Researcher: The target is a type II toxin-antitoxin system RelE/ParE family toxin from Sphingomonadales: MASVIWRQEALDELDAIIVYIKGFDPSAAVKTGGRLIALGQSLVDFPRRGRPMGDGLRELTSVPPYIIRYHVVDEAVHILSVRHGARLLD

The starting design is an 88-residue minibinder: SAIQEMLGIIDEAERKLSKAKTTEEKIITFSPAIILLKALAELINAEQAKEILEKVQKLMGKYPKAAKNPNVQKLFNQLKSMLEKQMQ

A model of the two together, with the target as the first chain:
């Protein structure tokens, strides 16, 4: 069972996503934010479930259009970023 | 309703905090909960805003090491400001 650590940049990005959606639909902001948090926390049980991206990075993509990038170090999951897929570019 | 969603967020955070074993686990419980509460803060009335602020302050008081974390404090101060605006 892994610990899940949200790096500060990832928390700032999550907050910014929620603020952005809130400008359109506050209820949708909470639902999307909740789904992203739950997705990241699911790595407690399955730390390697995300798609490998090279250099130890993995991605979770099941809350489109947002992508969570993380890596696993010493039985800990470090969530590094939460970004809109279109903004990650090639 | 907005108030029921906010109370649910606090209840889930309290449940997770009671099971958390480390200060880091408590910090990563507080931070997302406060972010979600901020999303709904402007949708509640003055009495509801007072109730939410009191509940969050009480919960943070139970876990002072985690609550003192600078990032938790930053998020809390943002939420507090939003809720106090609703009380005016």
């Amino acid at each position: 069972m892994a610990s899940v650590i949200w790096r500060q940049e990832a928390l700032d990005e999550l907050d910014a996503i929620i603020v952005y959606i809130k400008g359109f639909d506050p209820s949708a902001a909470v639902k999307t934010g909740g789904r992203l948090i739950a997705l990241g926390q699911s790595l407690v049980d399955f730390p390697r479930r995300g798609r490998p991206m090279g250099d130890g990075l993995r991605e979770l993509t099941s809350v489109p259009p947002y992508i969570i990038r993380y890596h696993v170090v010493d039985e800990a999951v470090h969530i590094l970023s939460v970004r809109h897929g279109a903004r990650l570019l090639d | 309703s907005a108030i029921q969603e906010m109370l649910g967020i606090i209840d889930e955070a309290e449940r997770k905090l009671s099971k958390a074993k480390t200060t880091e686990e408590k910090i990563i419980t507080f931070s997302p909960a406060i972010i979600l509460l901020k999303a709904l803060a402007e949708l509640i009335n003055a009495e509801q805003a007072k109730e939410i602020l009191e509940k969050v302050q009480k919960l943070m008081g139970k876990y002072p090491k985690a609550a003192k974390n600078p990032n938790v404090q930053k998020l809390f101060n943002q939420l507090k400001s939003m809720l106090e605006k609703q009380m005016q």

How does it sit on the toxin?

Modeller: All structures and outcomes here are computed rather than measured, with each effect coming from a comparison of predicted interfaces. The binder mainly uses helix 2. Its Pro32, Ile35, Leu36, Leu40 and Leu43 cover a largely nonpolar surface that includes target Ile18, Pro26, Val30, Gly33 and Ile37, while binder Glu24 rests against target Ile5. Binder Lys38 and Glu42 form salt bridges with target Asp15 and Lys22, respectively. From helix 5, binder Asn71 hydrogen-bonds to target Gln8.

Researcher: What happens with binder Leu36 to Trp?

Modeller: Leu36, in helix 2, lies against target Val30, Gly33 and Ile37. The candidate ranks far lower than the starting design, which remains the running best. It has no reliably predicted placement on the target. A glycine lets a neighbouring helix approach closely, so there is probably too little room for an indole ring.

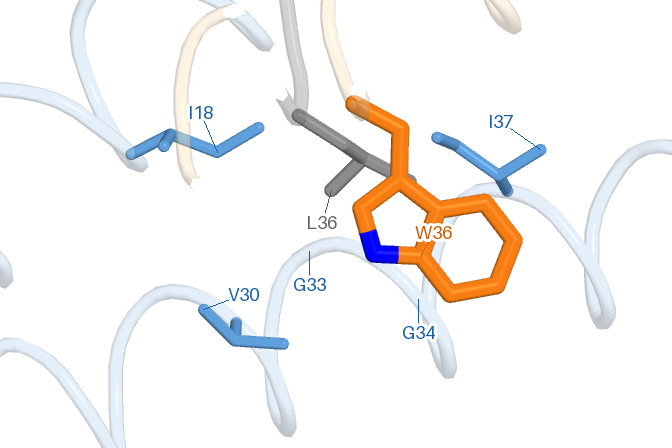
Binder Leu36 to Trp, with the old side chain gray, the new one orange, and target residues including Val30, Gly33 and Ile37 blue. Only one of the repeated predictions is pictured each time, with dashes for its possible hydrogen bonds; only those that persist from model to model count as bonds in the text.

Researcher: And binder Ala39 to Gln, a turn further along?

Modeller: Ala39 lightly brushes target Ile18, Lys22, Pro26, Ala29 and Val30. Predicted affinity is far lower, and the binding arrangement becomes uncertain. With neighbours all around, this spot likely accommodates a methyl group but not a long polar side chain.

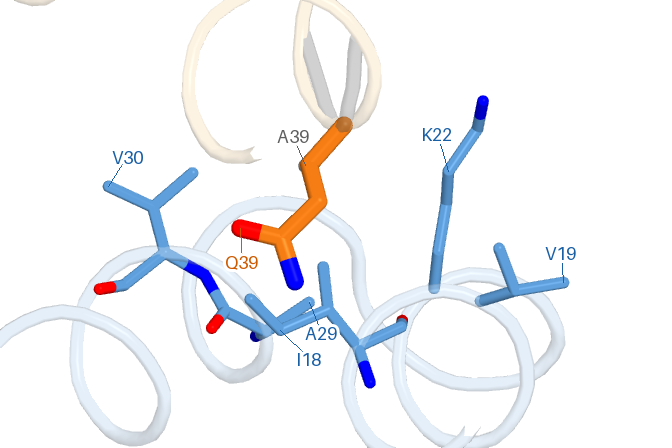
Binder Ala39 to Gln, laid onto the earlier design's pose, near target Ile18, Lys22, Ala29 and Val30.

Researcher: What about binder Arg15 to Lys?

Modeller: Arg15, in helix 1, has no persistent contact with the target. The ranking is about the same, and the replacement is not kept. Lysine makes no lasting contact either and preserves the positive charge, so the toxin presumably meets much the same surface.

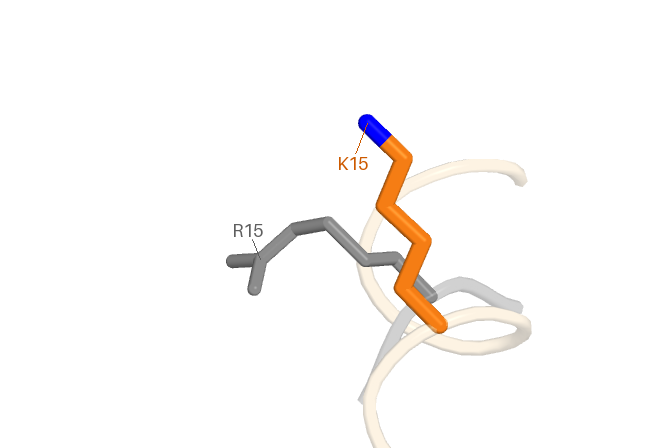
Binder Arg15 to Lys, with no target residue close enough to be drawn.

Researcher: How does binder Ile35 to Tyr fare?

Modeller: Ile35 sits in helix 2 against target Asp15 and Ile18. This replacement is expected to hurt greatly. No dependable arrangement of the complex emerges, which suggests that the site is fitted to isoleucine's compact, branched shape.

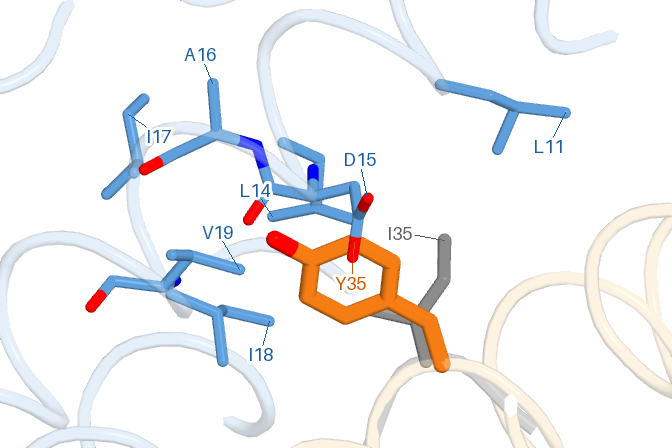
Binder Ile35 to Tyr, laid onto the earlier design's pose, near target Leu11, Leu14, Asp15 and Ile18.

Researcher: What does binder Glu24 to Trp do?

Modeller: Glu24, early in helix 2, touches Ile5 on a target strand. The candidate ranks far lower and cannot be placed with confidence. A nonpolar ring might seem a natural partner for isoleucine, so the original contact does not explain the loss.

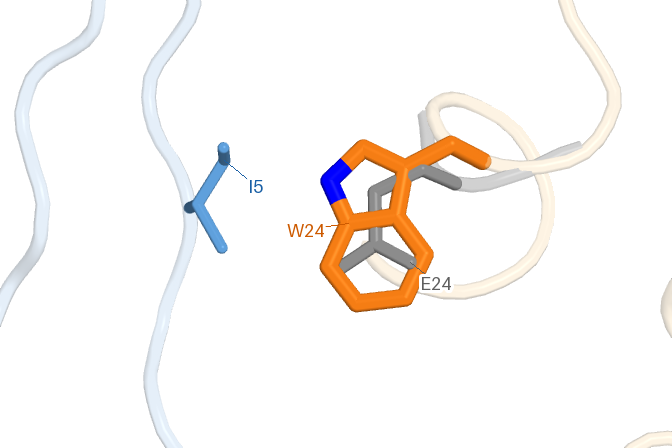
Binder Glu24 to Trp beside target Ile5.

Researcher: And binder Asn71 to Tyr?

Modeller: Asn71, in helix 5, touches target Gln8 and hydrogen-bonds to it. Predicted affinity is far higher, and this candidate becomes the running best. Tyr71 lies against target Gln8, Leu11 and Asp12, with hydrogen bonds to both the side chain and backbone of Asp12. The likely advantage is a ring that covers more of the target helix while its hydroxyl reaches polar partners. That apparently outweighs losing binder Glu24's contact with target Ile5 and binder Glu42's salt bridge to target Lys22.

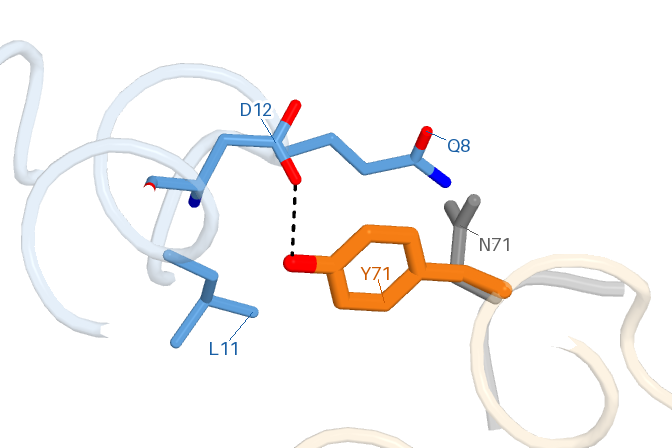
Binder Asn71 to Tyr with target Gln8, Leu11 and Asp12.

Researcher: With Tyr71 carried forward, what about binder Leu36 to Phe?

Modeller: In the running best, Leu36 rests on target Gly33 and Ile37. The candidate ranks far lower. Phe36 keeps only Ile37, and contacts shift along the helix. Binder Ile28, Pro32 and Glu42 pick up target Ile5, Leu11 and Lys22, respectively. Meanwhile binder Pro32 leaves target Ile37, binder Leu43 leaves target Pro26, and binder Lys38 loses its backbone hydrogen bond with target Lys22. As with tryptophan, an aromatic ring seems too bulky for the helix to keep its seat.

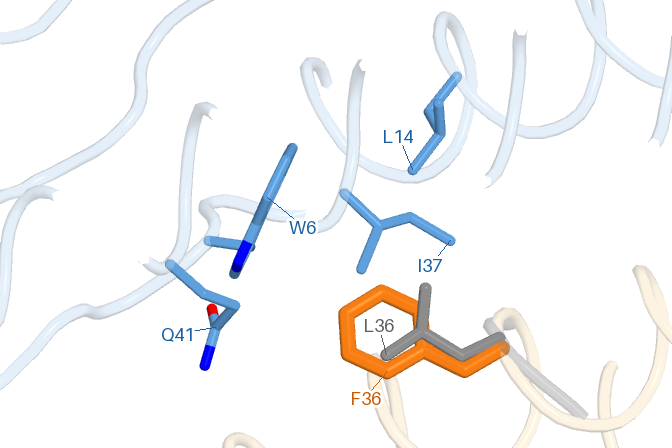
Binder Leu36 to Phe, with the old binder laid onto the new pose, near target Trp6, Leu14, Ile37 and Gln41.

Researcher: What follows from binder Ile28 to Lys?

Modeller: Ile28, in helix 2, grazes target Val4 and Trp6. Predicted affinity is much lower. Lys28 contacts target Val4 and Ile5 and hydrogen-bonds to the Val4 backbone, but binder Tyr71 loses its packing and backbone hydrogen bond with target Asp12. The new bond probably cannot repay that disturbance and the cost of putting a charge among nonpolar side chains.

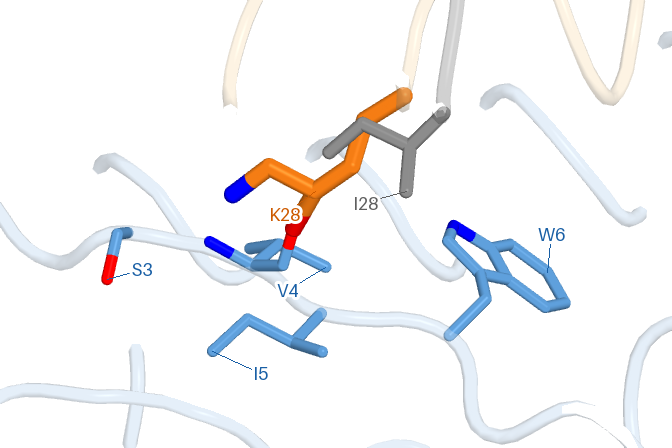
Binder Ile28 to Lys alongside target Ser3, Val4, Ile5 and Trp6.

Researcher: How about binder Ile35 to Leu?

Modeller: Ile35 now leans mainly on target Asp15. This candidate ranks far below the running best. Leu35 still meets Asp15, but binder Tyr71 again loses its packing and backbone hydrogen bond with target Asp12. Leucine has the same size but branches further from the backbone, so together with the tyrosine result, this points to a need for a particular shape.

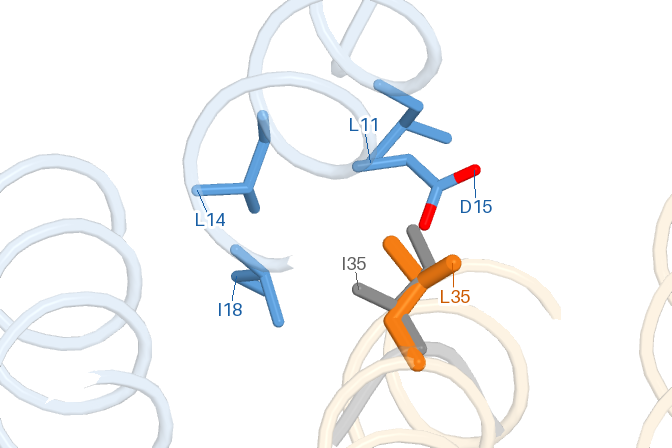
Binder Ile35 to Leu among target Leu11, Leu14, Asp15 and Ile18.

Researcher: And binder Lys16 to Asn?

Modeller: Lys16 is in helix 1, without a stable target contact. Predicted affinity is essentially unchanged, so lysine stays. Asparagine also finds no partner on the toxin, which likely explains why losing the charge matters little.

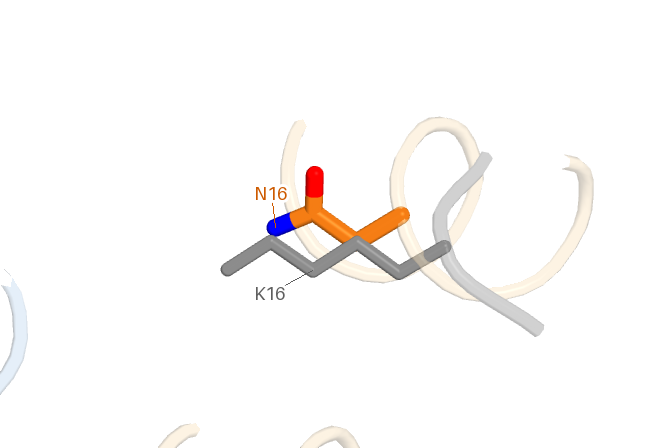
Binder Lys16 to Asn, with no target residue near enough to show.

Researcher: What does binder Ser31 to Ala do?

Modeller: Ser31, in helix 2, just reaches target Leu11. The candidate ranks about level with the running best and is not carried forward. Alanine makes the same faint contact, suggesting that the serine hydroxyl contributes little.

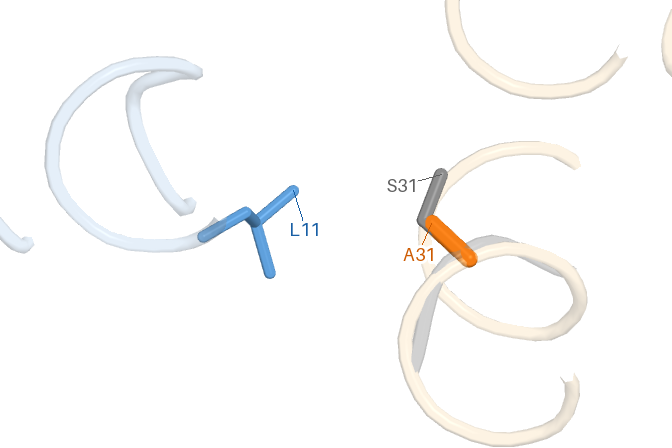
Binder Ser31 to Ala beside target Leu11.

Researcher: How does binder Glu42 to Trp fare?

Modeller: Glu42, late in helix 2, now has only a glancing contact with target Lys22. The replacement is expected to hurt substantially. Trp42 reaches target Pro26, but backbone hydrogen bonds disappear between binder Lys38 and target Lys22, and between binder Tyr71 and target Asp12. A negative charge near Lys22 may help position the binder even without a steady salt bridge.

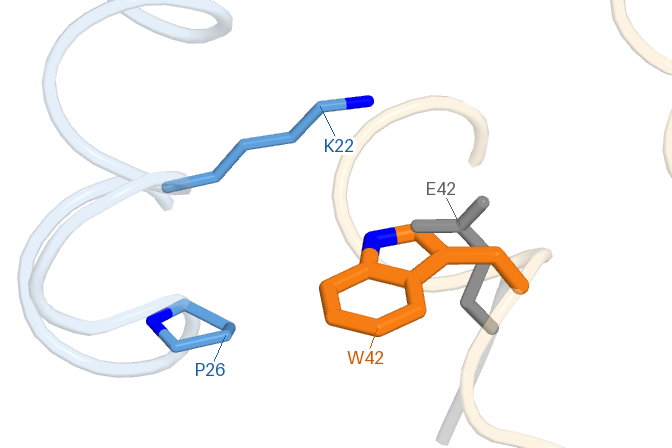
Binder Glu42 to Trp with target Lys22 and Pro26.

Researcher: What about binder Glu5 to Trp?

Modeller: Glu5, in helix 1, skims target Ser27. Predicted affinity is far lower. Trp5 settles against target Ser27 and Val30 with no evident loss elsewhere, so the contacts do not account for this result.

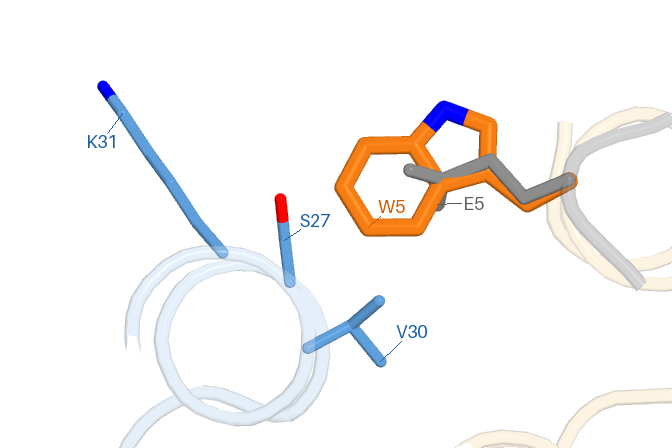
Binder Glu5 to Trp near target Ser27, Val30 and Lys31.

Researcher: And binder Ser31 to Gln?

Modeller: The serine has only its light contact with target Leu11. With glutamine, the design ranks much lower. Gln31 presses more fully against Leu11, while binder Tyr71 loses its packing against target Asp12. Since alanine is tolerated, the likely problem is a longer side chain crowding the area Tyr71 uses.

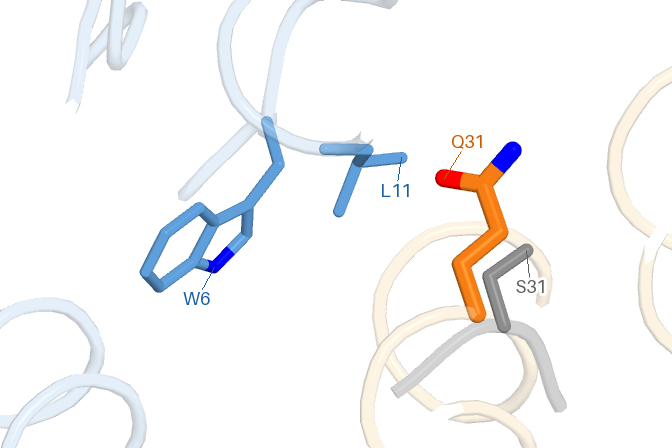
Binder Ser31 to Gln with target Trp6 and Leu11.

Researcher: What happens with binder Pro32 to Gln?

Modeller: Pro32, within helix 2, contacts target Ile37. The replacement is expected to help, and this candidate becomes the running best. Gln32 keeps the Ile37 contact, while binder Ile28 gains packing against target Ile5 and binder Ile35 against target Ile18. Proline lacks the backbone hydrogen used in helical bonding, so replacing it may let a more regular helix settle along the target.

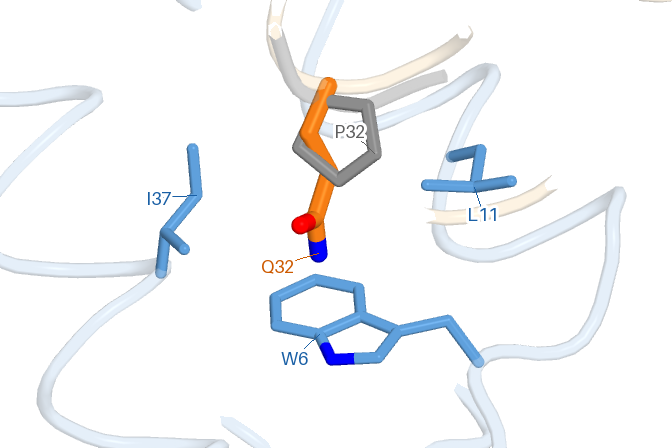
Binder Pro32 to Gln near target Trp6, Leu11 and Ile37.

Researcher: With Gln32 and Tyr71 in place, how about binder Glu42 to Leu?

Modeller: Glu42 still lies just within reach of target Lys22. Predicted affinity is far lower, and the binder's placement becomes unreliable. Leucine and tryptophan differ in size but both remove the acid, supporting the inference that a charged or polar group matters here.

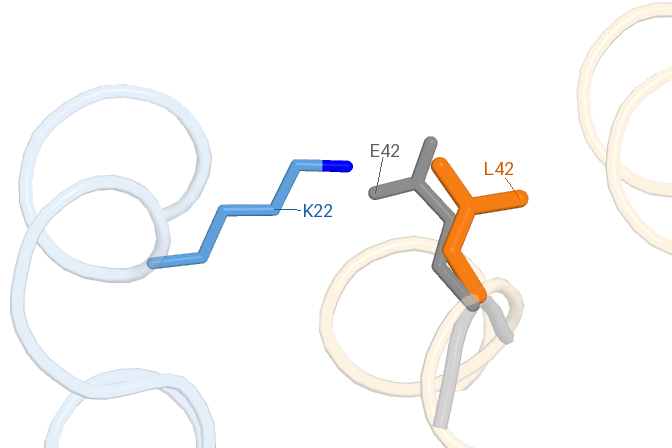
Binder Glu42 to Leu, laid onto the earlier design's pose, beside target Lys22.

Researcher: What does binder Gly8 to Ser do?

Modeller: Gly8, in helix 1, makes no sustained target contact. The ranking hardly moves, and glycine is retained. Serine does not engage the toxin either, so this small addition probably falls outside the interface.

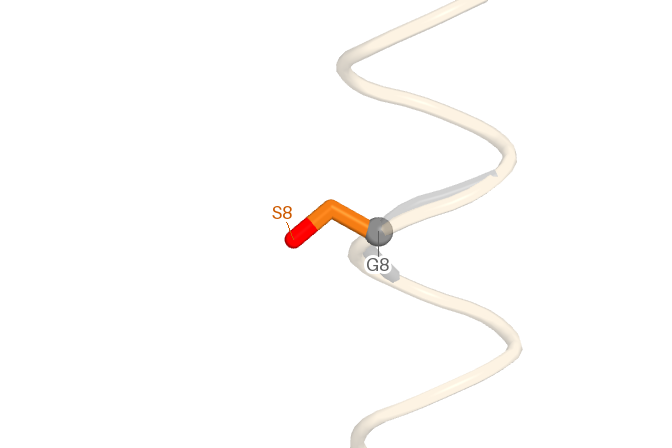
Binder Gly8 to Ser, with no target residue within drawing range.

Researcher: And binder Lys16 to Val?

Modeller: In the running best, Lys16 has a marginal contact with target Ile37. Predicted affinity stays about the same, and the replacement is not adopted. Valine has no regular target contact, suggesting, as asparagine does, that this position adds little to the interface.

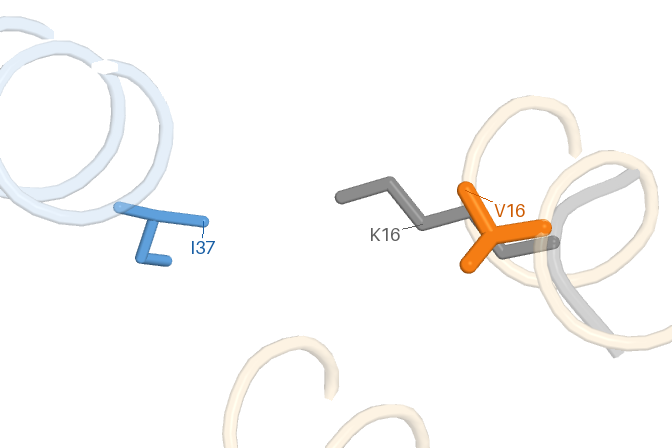
Binder Lys16 to Val near target Ile37.

Researcher: Which design is best overall?

Modeller: The one carrying Pro32 to Gln and Asn71 to Tyr, which ranks far higher than the start and has a confidently predicted interface: SAIQEMLGIIDEAERKLSKAKTTEEKIITFSQAIILLKALAELINAEQAKEILEKVQKLMGKYPKAAKNPYVQKLFNQLKSMLEKQMQ

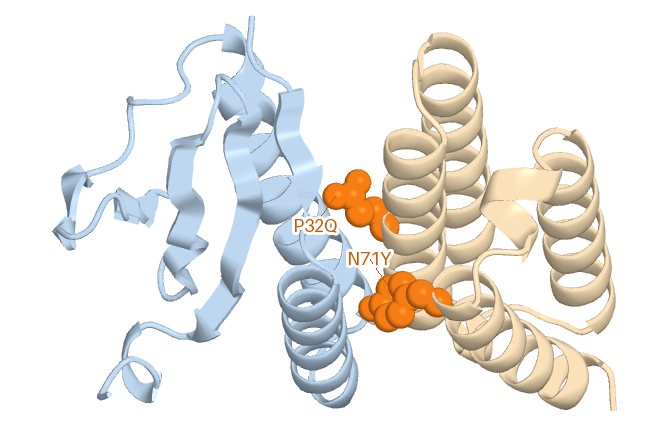
The whole final complex, with the target pale blue, the binder pale orange, and the changed binder side chains, Gln32 and Tyr71, as orange spheres.

Researcher: So what does this target want from a binder?

Modeller: The predictions favor a closely fitted helix 2 with a mostly aliphatic face. Binder Ile28 meets target Ile5 and Trp6, binder Ile35 meets target Asp15 and Ile18, and binder Leu36 covers target Gly33 and Ile37. Binder Leu40 and Leu43 share target Pro26, with Leu40 also reaching target Val30. At binder position 32, glutamine is preferred to proline, possibly for the sake of the helix itself.

Polar interactions frame that face. Binder Lys38 pairs with target Asp15, and on helix 5, Tyr71 supplies a ring against target Gln8, Leu11 and Asp12 along with hydrogen bonds to Asp12. Several candidates that rank far lower weaken that grip from other positions, so a new contact has to be weighed against what it disturbs.

The predictions also favor small side chains at binder positions 31 and 39, and glutamate over leucine or tryptophan at 42. They argue against aromatics at 36, tyrosine or even leucine at 35, lysine at 28, and tryptophan at 5 or 24. The replacements at binder positions 8, 15 and 16, which have little or no target contact, are expected to make little difference.